Stepwise edits to a minibinder against a carboxymuconolactone decarboxylase-like domain

The target is a carboxymuconolactone decarboxylase-like domain-containing protein.

Target sequence: MTDFTLHTTDTAPEEAKANLQAAEKKMGFLPNIFAKMAEAPTLLEAYLALDGIYAKTSLSPVEQQAALLAISADNHCAFCVAAHTGGIKKAGADDATVKDLRARTTPNDAKLAAVTRFARHLNAQRGWAEQAELDAFLEAGFTQQQVLELVIACALKTLSNYTNHVAGTPLNEELKPLAWEAPTS

Starting binder sequence: NDDDDSDDAKGAAAYFLATLLFDNEDDIREYLKKYFGMSDEQVDYYARRVRGDDDFIESFRFIT

Folding the sequences together gives this model.
């Protein structure tokens, strides 16, 4: 049984310390996913860099978070669903939208319904998007640029969801009010 | 003091996080005292620091 270290800023490899310190300052606490990623400082660096790049996409902040939440729920990552619940609340989603996304059902807002449907499709098909799904996404008012920007969303959650699955990342105590359990079926 | 700037930023971020989780002052305060070890005076301080600071609110990143 492999037990991946849950690092602190003191125990982490030197190359990861600055990134852990910066994350703690920004969040108010050290997210356990970064404490686990710190074992491989290049993974932590890659995640933080890609997260910053994804924030610059042309998707709205709520669309950005909805895609990440939907992918994470489909990948059964409890940590990332909890974290993106916080993120989508910050982006201004209402409670009904949050409830639908966590339940993997369709939100009422047409744009959020379309972006999560396509993000889930893209993730499930490993990029082999069906033409009908591409058409539906574009007809909902999104662009070819945004199709490709959702590839970034899939990559970002591959880094985080896979880390949490491999390393057994526990949910931070600070995030317990947002806890989520993956469906059994 | 200048050495407290990092701790001050962490406290402000924690307060803002609490406002995302709860919609009333009593629940926000209880959460911050339980999970961040804040005193009532610290909660009051960070409430004032964050209140109406649109630059901080807009710049906050929920990174995970």
């Amino acid at each position: 049984m492999t037990d991946f270290t849950l690092h602190t800023t003191d125990t982490a490899p030197e190359e990861a310390k600055a990134n852990l310190q910066a994350a703690e300052k920004k969040m108010g606490f050290l997210p356990n996913i970064f404490a686990k990623m710190a074992e491989a400082p290049t993974l932590l660096e890659a995640y933080l860099a890609l997260d910053g790049i994804y924030a610059k996409t042309s998707l709205s902040p709520v669309e950005q978070q909805a895609a990440l939440l939907a992918i994470s729920a489909d990948n059964h990552c409890a940590f990332c669903v909890a974290a993106h619940t916080g993120g989508i609340k910050k982006a201004g989603a209402d409670d009904a939208t949050v409830k639908d996304l966590r339940a993997r059902t369709t939100p009422n807002d047409a744009k959020l319904a379309a972006v999560t449907r396509f993000a889930r499709h893209l993730n499930a098909q490993r990029g082999w998007a069906e033409q009908a799904e591409l058409d539906a996404f574009l007809e909902a008012g999104f662009t070819q640029q945004q199709v490709l920007e959702l590839v970034i969303a899939c990559a970002l959650k591959t880094l985080s969801n896979y880390t949490n699955h491999v390393a057994g990342t526990p949910l931070n105590e600070e995030l317990k009010p947002l806890a989520w359990e993956a469906p059994t079926s | 003091n200048d050495d407290d700037d990092s701790d001050d930023a962490k406290g402000a971020a924690a307060y803002f996080l609490a406002t995302l989780l709860f919609d009333n002052e009593d629940d926000i305060r209880e959460y911050l005292k339980k999970y961040f070890g804040m005193s009532d005076e610290q909660v009051d301080y960070y409430a004032r620091r964050v209140r109406g600071d649109d630059d901080f609110i807009e710049s906050f990143r929920f990174i995970t």

All structures and effects on binding described here are computed predictions rather than measurements.

In step 1, predicted affinity following the binder edit Lys10→Ile turns out far lower than that of the template, meaning the best design so far and here the starting sequence. Lys10, in the binder's first helix, lies against target Glu24 and Lys25 and forms a salt bridge with Glu24. Isoleucine is shorter, branched and uncharged, and probably suits this polar surface poorly. The variant cannot be placed reliably on the target, so its contacts are unknown, and the edit is dropped.

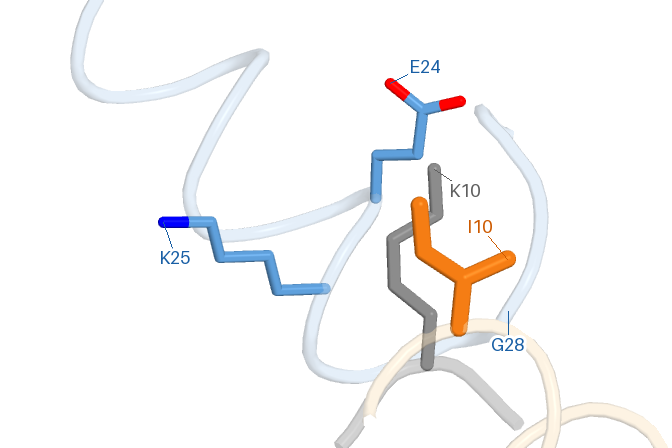
Lys10→Ile beside target Glu24, Lys25 and Gly28, with the old side chain in gray, the new one in orange and target residues in blue. Dashes in these pictures mark polar contacts in a single prediction; only those that persist from model to model count as bonds in the text.

In step 2, the computed binding call for Phe16→Met/Phe36→Met is a loss. In the template, Phe16 in the first helix rests on target Lys90, while Phe36 in the second helix meets target Phe29 and Glu174. Methionine remains hydrophobic but replaces a flat, rigid ring with a flexible chain, which may pack less firmly. No dependable bound arrangement emerges, and the loss cannot be assigned to either edit alone. Neither is kept.

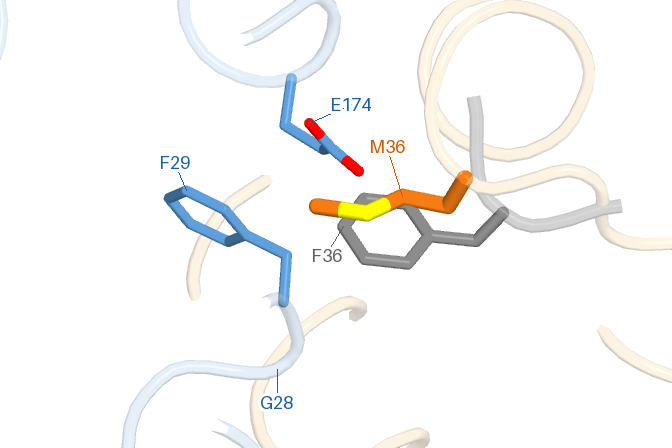
Phe36→Met with target Gly28, Phe29 and Glu174.

Step 3 assesses Tyr31→Trp/Phe36→Val, and the variant is predicted to bind far less strongly than the template. Both positions lie in the binder's second helix. Tyr31 hydrogen-bonds to the backbone of target Glu174 and leans on target Pro177. Tryptophan is bulkier and lacks the hydroxyl, while valine at position 36 offers less reach toward target Phe29. Either change could be responsible, and the variant's placement is too uncertain to interpret. The template stands.

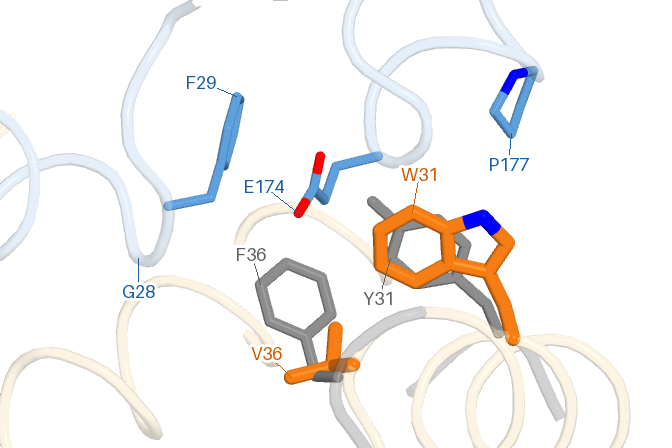
Tyr31→Trp/Phe36→Val laid onto the template's pose, with target Gly28, Phe29, Glu174 and Pro177.

In step 4, the variant Phe62→Tyr gives a large loss in predicted affinity. Phe62, in the binder's C-terminal loop, nestles against target Met27, Ala83, Gly86 and Gly87, where small residues let a ring approach the target helix closely. Tyrosine adds only a hydroxyl, which suggests that the site lacks either room or a hydrogen-bonding partner for it. There is no trustworthy model of the variant complex to check this against, and Phe62 is retained.

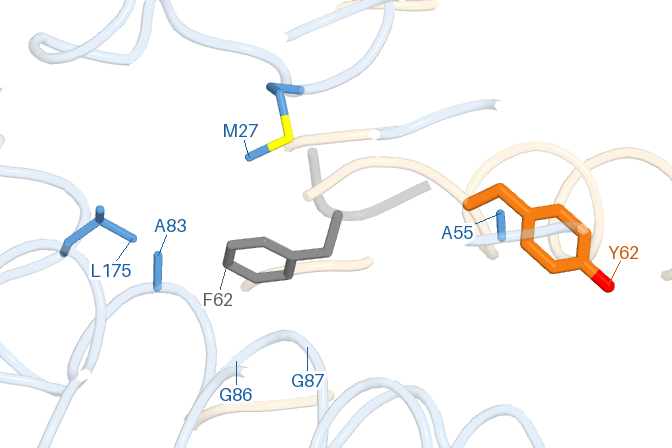
Phe62→Tyr laid onto the template's pose, with target Met27, Ala55, Ala83, Gly86, Gly87 and Leu175.

In step 5, the modelled effect of Leu21→Met is unfavorable for binding. Leu21, in the binder's first helix, contacts target Pro177 and Leu178. Methionine keeps these and also reaches target Leu175. Elsewhere, however, binder Tyr35 parts from target Glu174, and binder Thr64 loses its contact with target Ala83 and its backbone hydrogen bond to target Lys157. The longer side chain may gain locally at the cost of the overall fit. It is not carried forward.

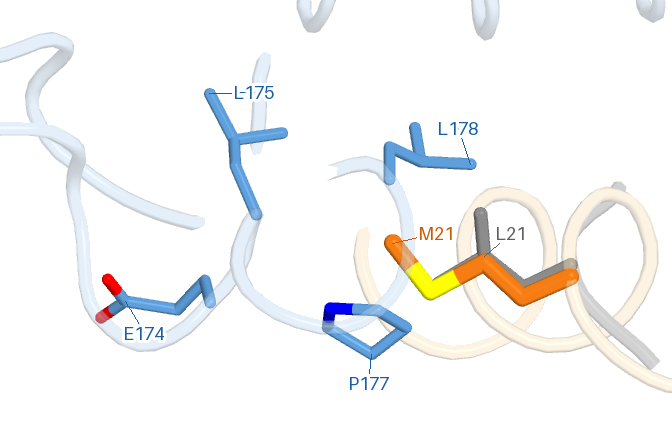
Leu21→Met with target Glu174, Leu175, Pro177 and Leu178.

In step 6, predicted affinity following Tyr31→Ser turns out far lower. Serine keeps a hydroxyl, but is probably too short to deliver it to the backbone of target Glu174, and has no ring to cover target Pro177. Although the variant's bound position is unresolved, this single edit shows that position 31 matters independently of position 36. The template keeps its tyrosine.

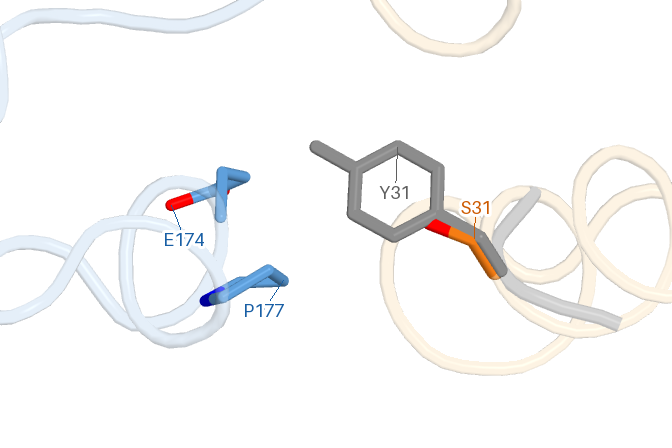
Tyr31→Ser laid onto the template's pose, with target Glu174 and Pro177.

In step 7, the computed binding call for Ala13→Tyr is a large loss. The methyl group of Ala13, in the binder's first helix, sits against target Met27. An alanine in direct contact usually marks a close approach between chains, so a tyrosine ring may not fit. Crowding remains an inference, since the variant has no well-defined place on the target. The edit is discarded.

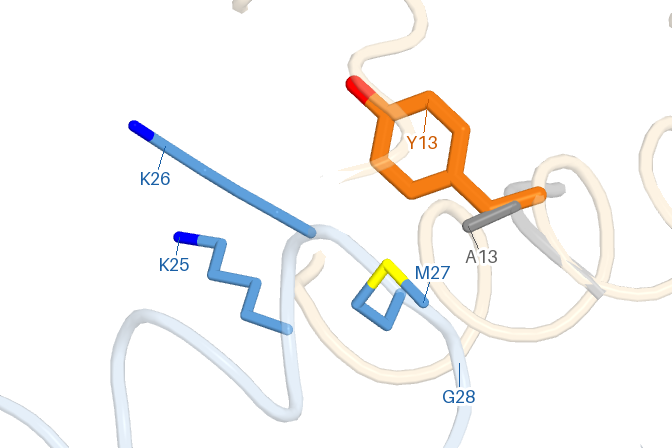
Ala13→Tyr with target Lys25, Lys26, Met27 and Gly28.

Step 8 assesses Arg61→Leu, and the variant is expected to bind less strongly than the template. Arg61, in the binder's C-terminal loop, only grazes target Met27. Leucine settles against target Lys26, but binder Lys10 loses contact with target Lys25, as does binder Phe60 with target Lys90. These losses may outweigh the new packing, and arginine stays.

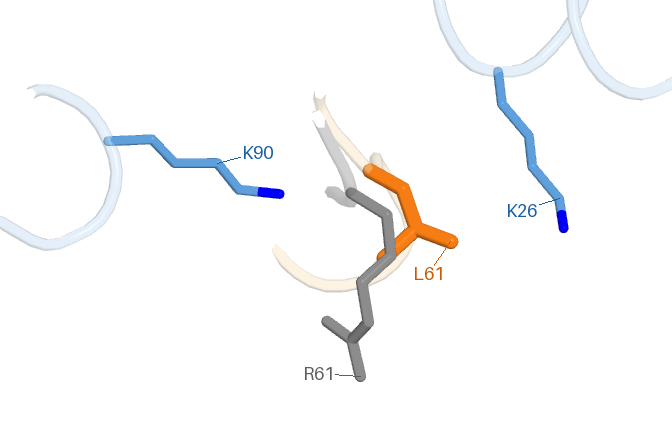
Arg61→Leu with target Lys26 and Lys90.

In step 9, the variant Thr64→Ile gives a gain in predicted affinity. Thr64, the binder's C-terminal residue, touches target Ala83 and hydrogen-bonds through its backbone to target Tyr47 and Lys157. Isoleucine preserves these interactions and adds packing against target Met27, Pro31, Phe34 and Phe79. Both side chains are β-branched, but exchanging a hydroxyl for an ethyl group appears to fill this hydrophobic pocket better. The variant becomes the template.

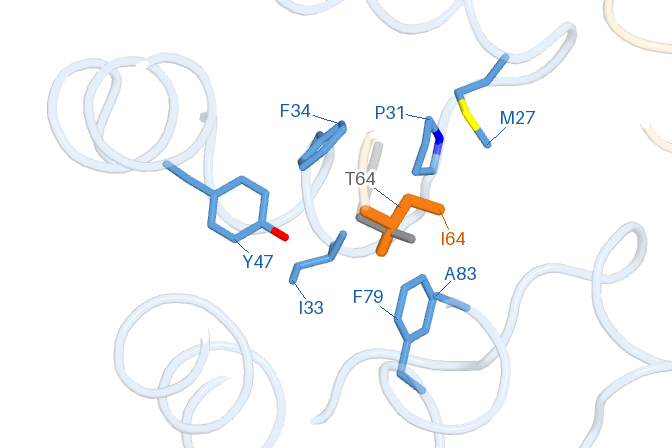
Thr64→Ile with target Met27, Pro31, Ile33, Phe34, Tyr47, Phe79 and Ala83.

In step 10, the modelled effect of Ala13→Ser is roughly neutral for binding. Serine maintains the contact with target Met27 and adds hydrogen bonds to the backbone of target Lys25 and Lys26. These may only repay the cost of taking the hydroxyl out of water. Together with the tyrosine result, this suggests that small size matters most here. The template retains Ala13.

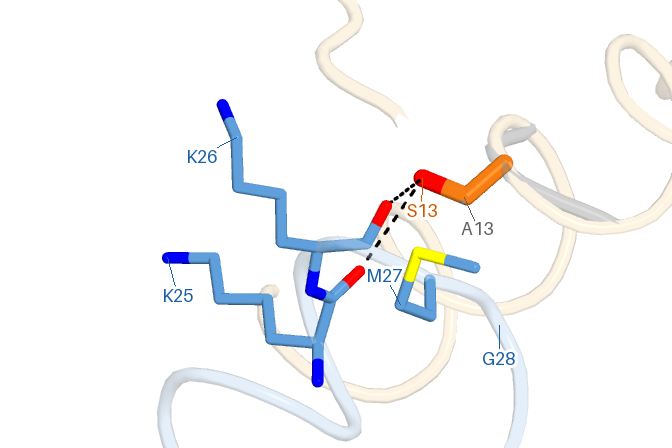
Ala13→Ser with target Lys25, Lys26, Met27 and Gly28.

In step 11, predicted affinity following Lys10→Ile, now made on the Ile64 template, again turns out far lower. In this template, Lys10 lies along target Glu24 and Lys25 without forming the salt bridge, so loss of that bridge cannot be the whole explanation. Lysine's length, its compatibility with water or its greater helix propensity may also count. The variant once more lacks a reliable placement and is set aside.

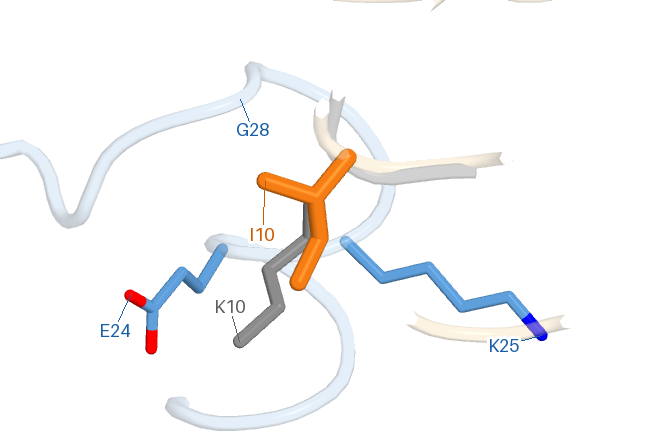
Lys10→Ile laid onto the template's pose, with target Glu24, Lys25 and Gly28.

In step 12, the computed binding call for Leu17→Ile is essentially no change. Leu17, in the binder's first helix, contacts target Phe29, whereas isoleucine contacts target Met27. Binder Phe62 also loses touch with target Ala83. One hydrophobic partner seems to substitute for another without net benefit, and Leu17 remains.

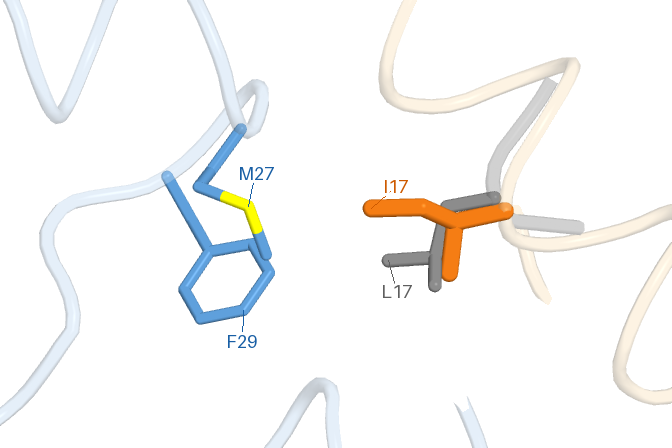
Leu17→Ile with target Met27 and Phe29.

Step 13 assesses Arg61→Phe, and the variant is predicted to bind far less strongly than the template. In the current template, Arg61 forms a salt bridge with target Asp51 and a hydrogen bond to its backbone. Phenylalanine can supply neither and merely brushes target Lys26 and Lys90, while binder Phe36 separates from target Phe29. Losing Asp51 plausibly contributes, although leucine was also unfavorable when that pairing was absent, so the position may suit hydrophobic residues poorly in general. The edit is dropped.

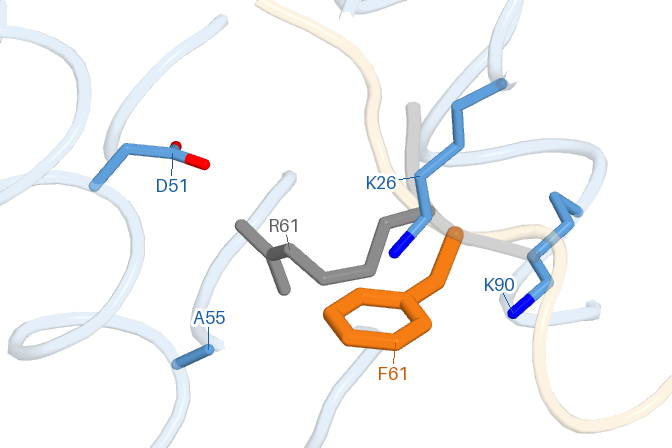
Arg61→Phe with target Lys26, Asp51, Ala55 and Lys90.

In step 14, the variant Leu17→Tyr/Glu58→Gln gives a loss in predicted affinity. Tyr17 keeps the contact with target Phe29 and extends to target Leu175, but binder Tyr31 comes away from target Pro177. Position 58, in the binder's fourth helix, has only marginal contact with target Lys90 before and after. The larger ring may disturb nearby packing, or removing a negative charge near the lysine may be costly. The effects are not separated, and neither edit is kept.

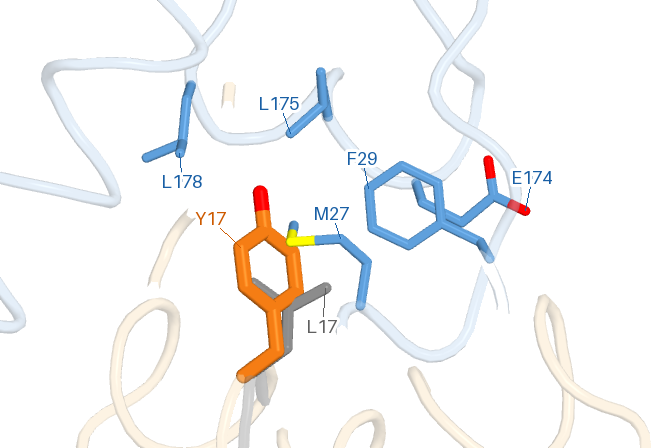
Leu17→Tyr with target Met27, Phe29, Glu174, Leu175 and Leu178.

In step 15, the modelled effect of Phe16→His/Leu21→Ile is favorable for binding. Where Phe16 simply rests on target Lys90, His16 hydrogen-bonds to it, although the backbone of binder Phe60 gives up its own bond to that lysine. Ile21 contacts target Pro177 and Leu178, as leucine does. A ring nitrogen may suit the lysine's amino group, and isoleucine may subtly improve the fit, but neither edit can be credited alone. Both enter the template.

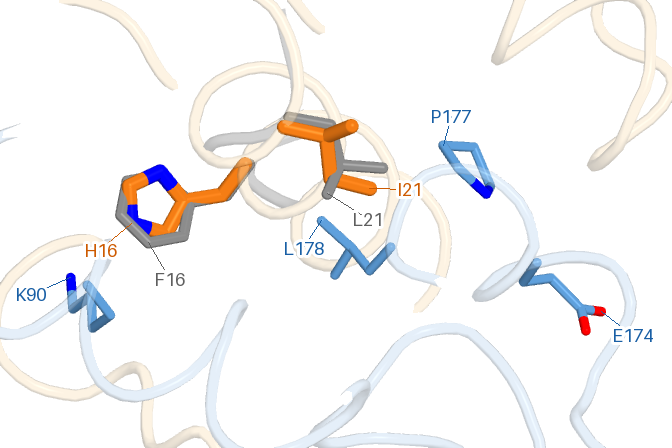
Phe16→His/Leu21→Ile with target Lys90, Glu174, Pro177 and Leu178.

In step 16, predicted affinity following Leu20→Ile turns out higher. Leu20, in the binder's first helix, contacts target Lys90, whereas isoleucine spreads across Gly86, Lys89 and Lys90 of the same target helix. Binder Phe60 also gains contact with target Met27. Because the side chains are isomers, the benefit probably comes from shape, with the branch better placed against the glycine and the lysines' hydrocarbon stems. The edit is carried forward.

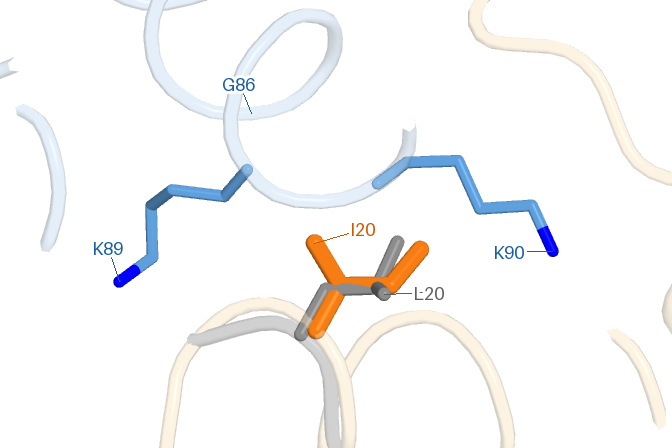
Leu20→Ile with target Gly86, Lys89 and Lys90.

The best design overall is Phe16→His/Leu20→Ile/Leu21→Ile/Thr64→Ile. Its interface is modelled with confidence, and its predicted binding is far better than that of the starting design.

Final binder sequence: NDDDDSDDAKGAAAYHLATIIFDNEDDIREYLKKYFGMSDEQVDYYARRVRGDDDFIESFRFII

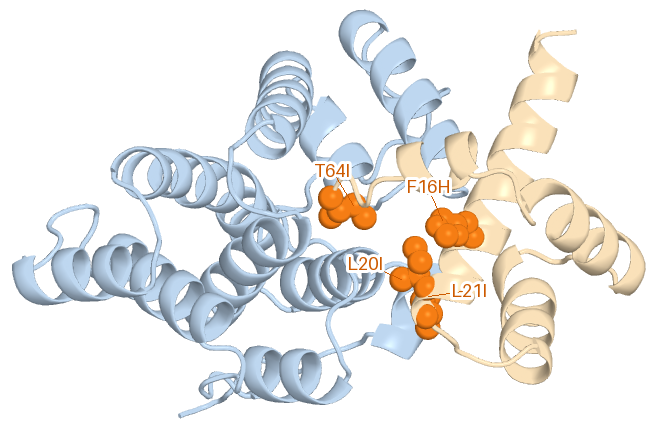
The whole final complex, with the target in pale blue, the binder in pale orange and side chains that differ from the start as orange spheres.

The predictions favor a binder whose C-terminal loop lays hydrophobic side chains around target Met27. Binder Phe60 and Ile63 contribute to this patch, though neither is varied. Position 62 favors phenylalanine over tyrosine against target Ala83, Gly86 and Gly87. Position 64 favors isoleucine in the pocket lined by target Pro31, Phe34 and Phe79, with its backbone bonded to target Tyr47 and Lys157. Position 61 is best left as arginine, which can pair with target Asp51.

In the binder's first helix, the predictions favor lysine at 10, a small residue at 13, leucine or isoleucine at 17 and isoleucine at 20. Histidine at 16, facing target Lys90, and isoleucine at 21, facing target Leu178, are supported as a pair. In the second helix they favor Tyr31 against target Glu174 and Pro177, and probably Phe36 against target Phe29, although position 36 is changed only alongside others. The changes to avoid are isoleucine at 10, a bulky ring at 13, methionine at 21, a short side chain at 31, hydrophobic replacements at 61 and an added hydroxyl at 62.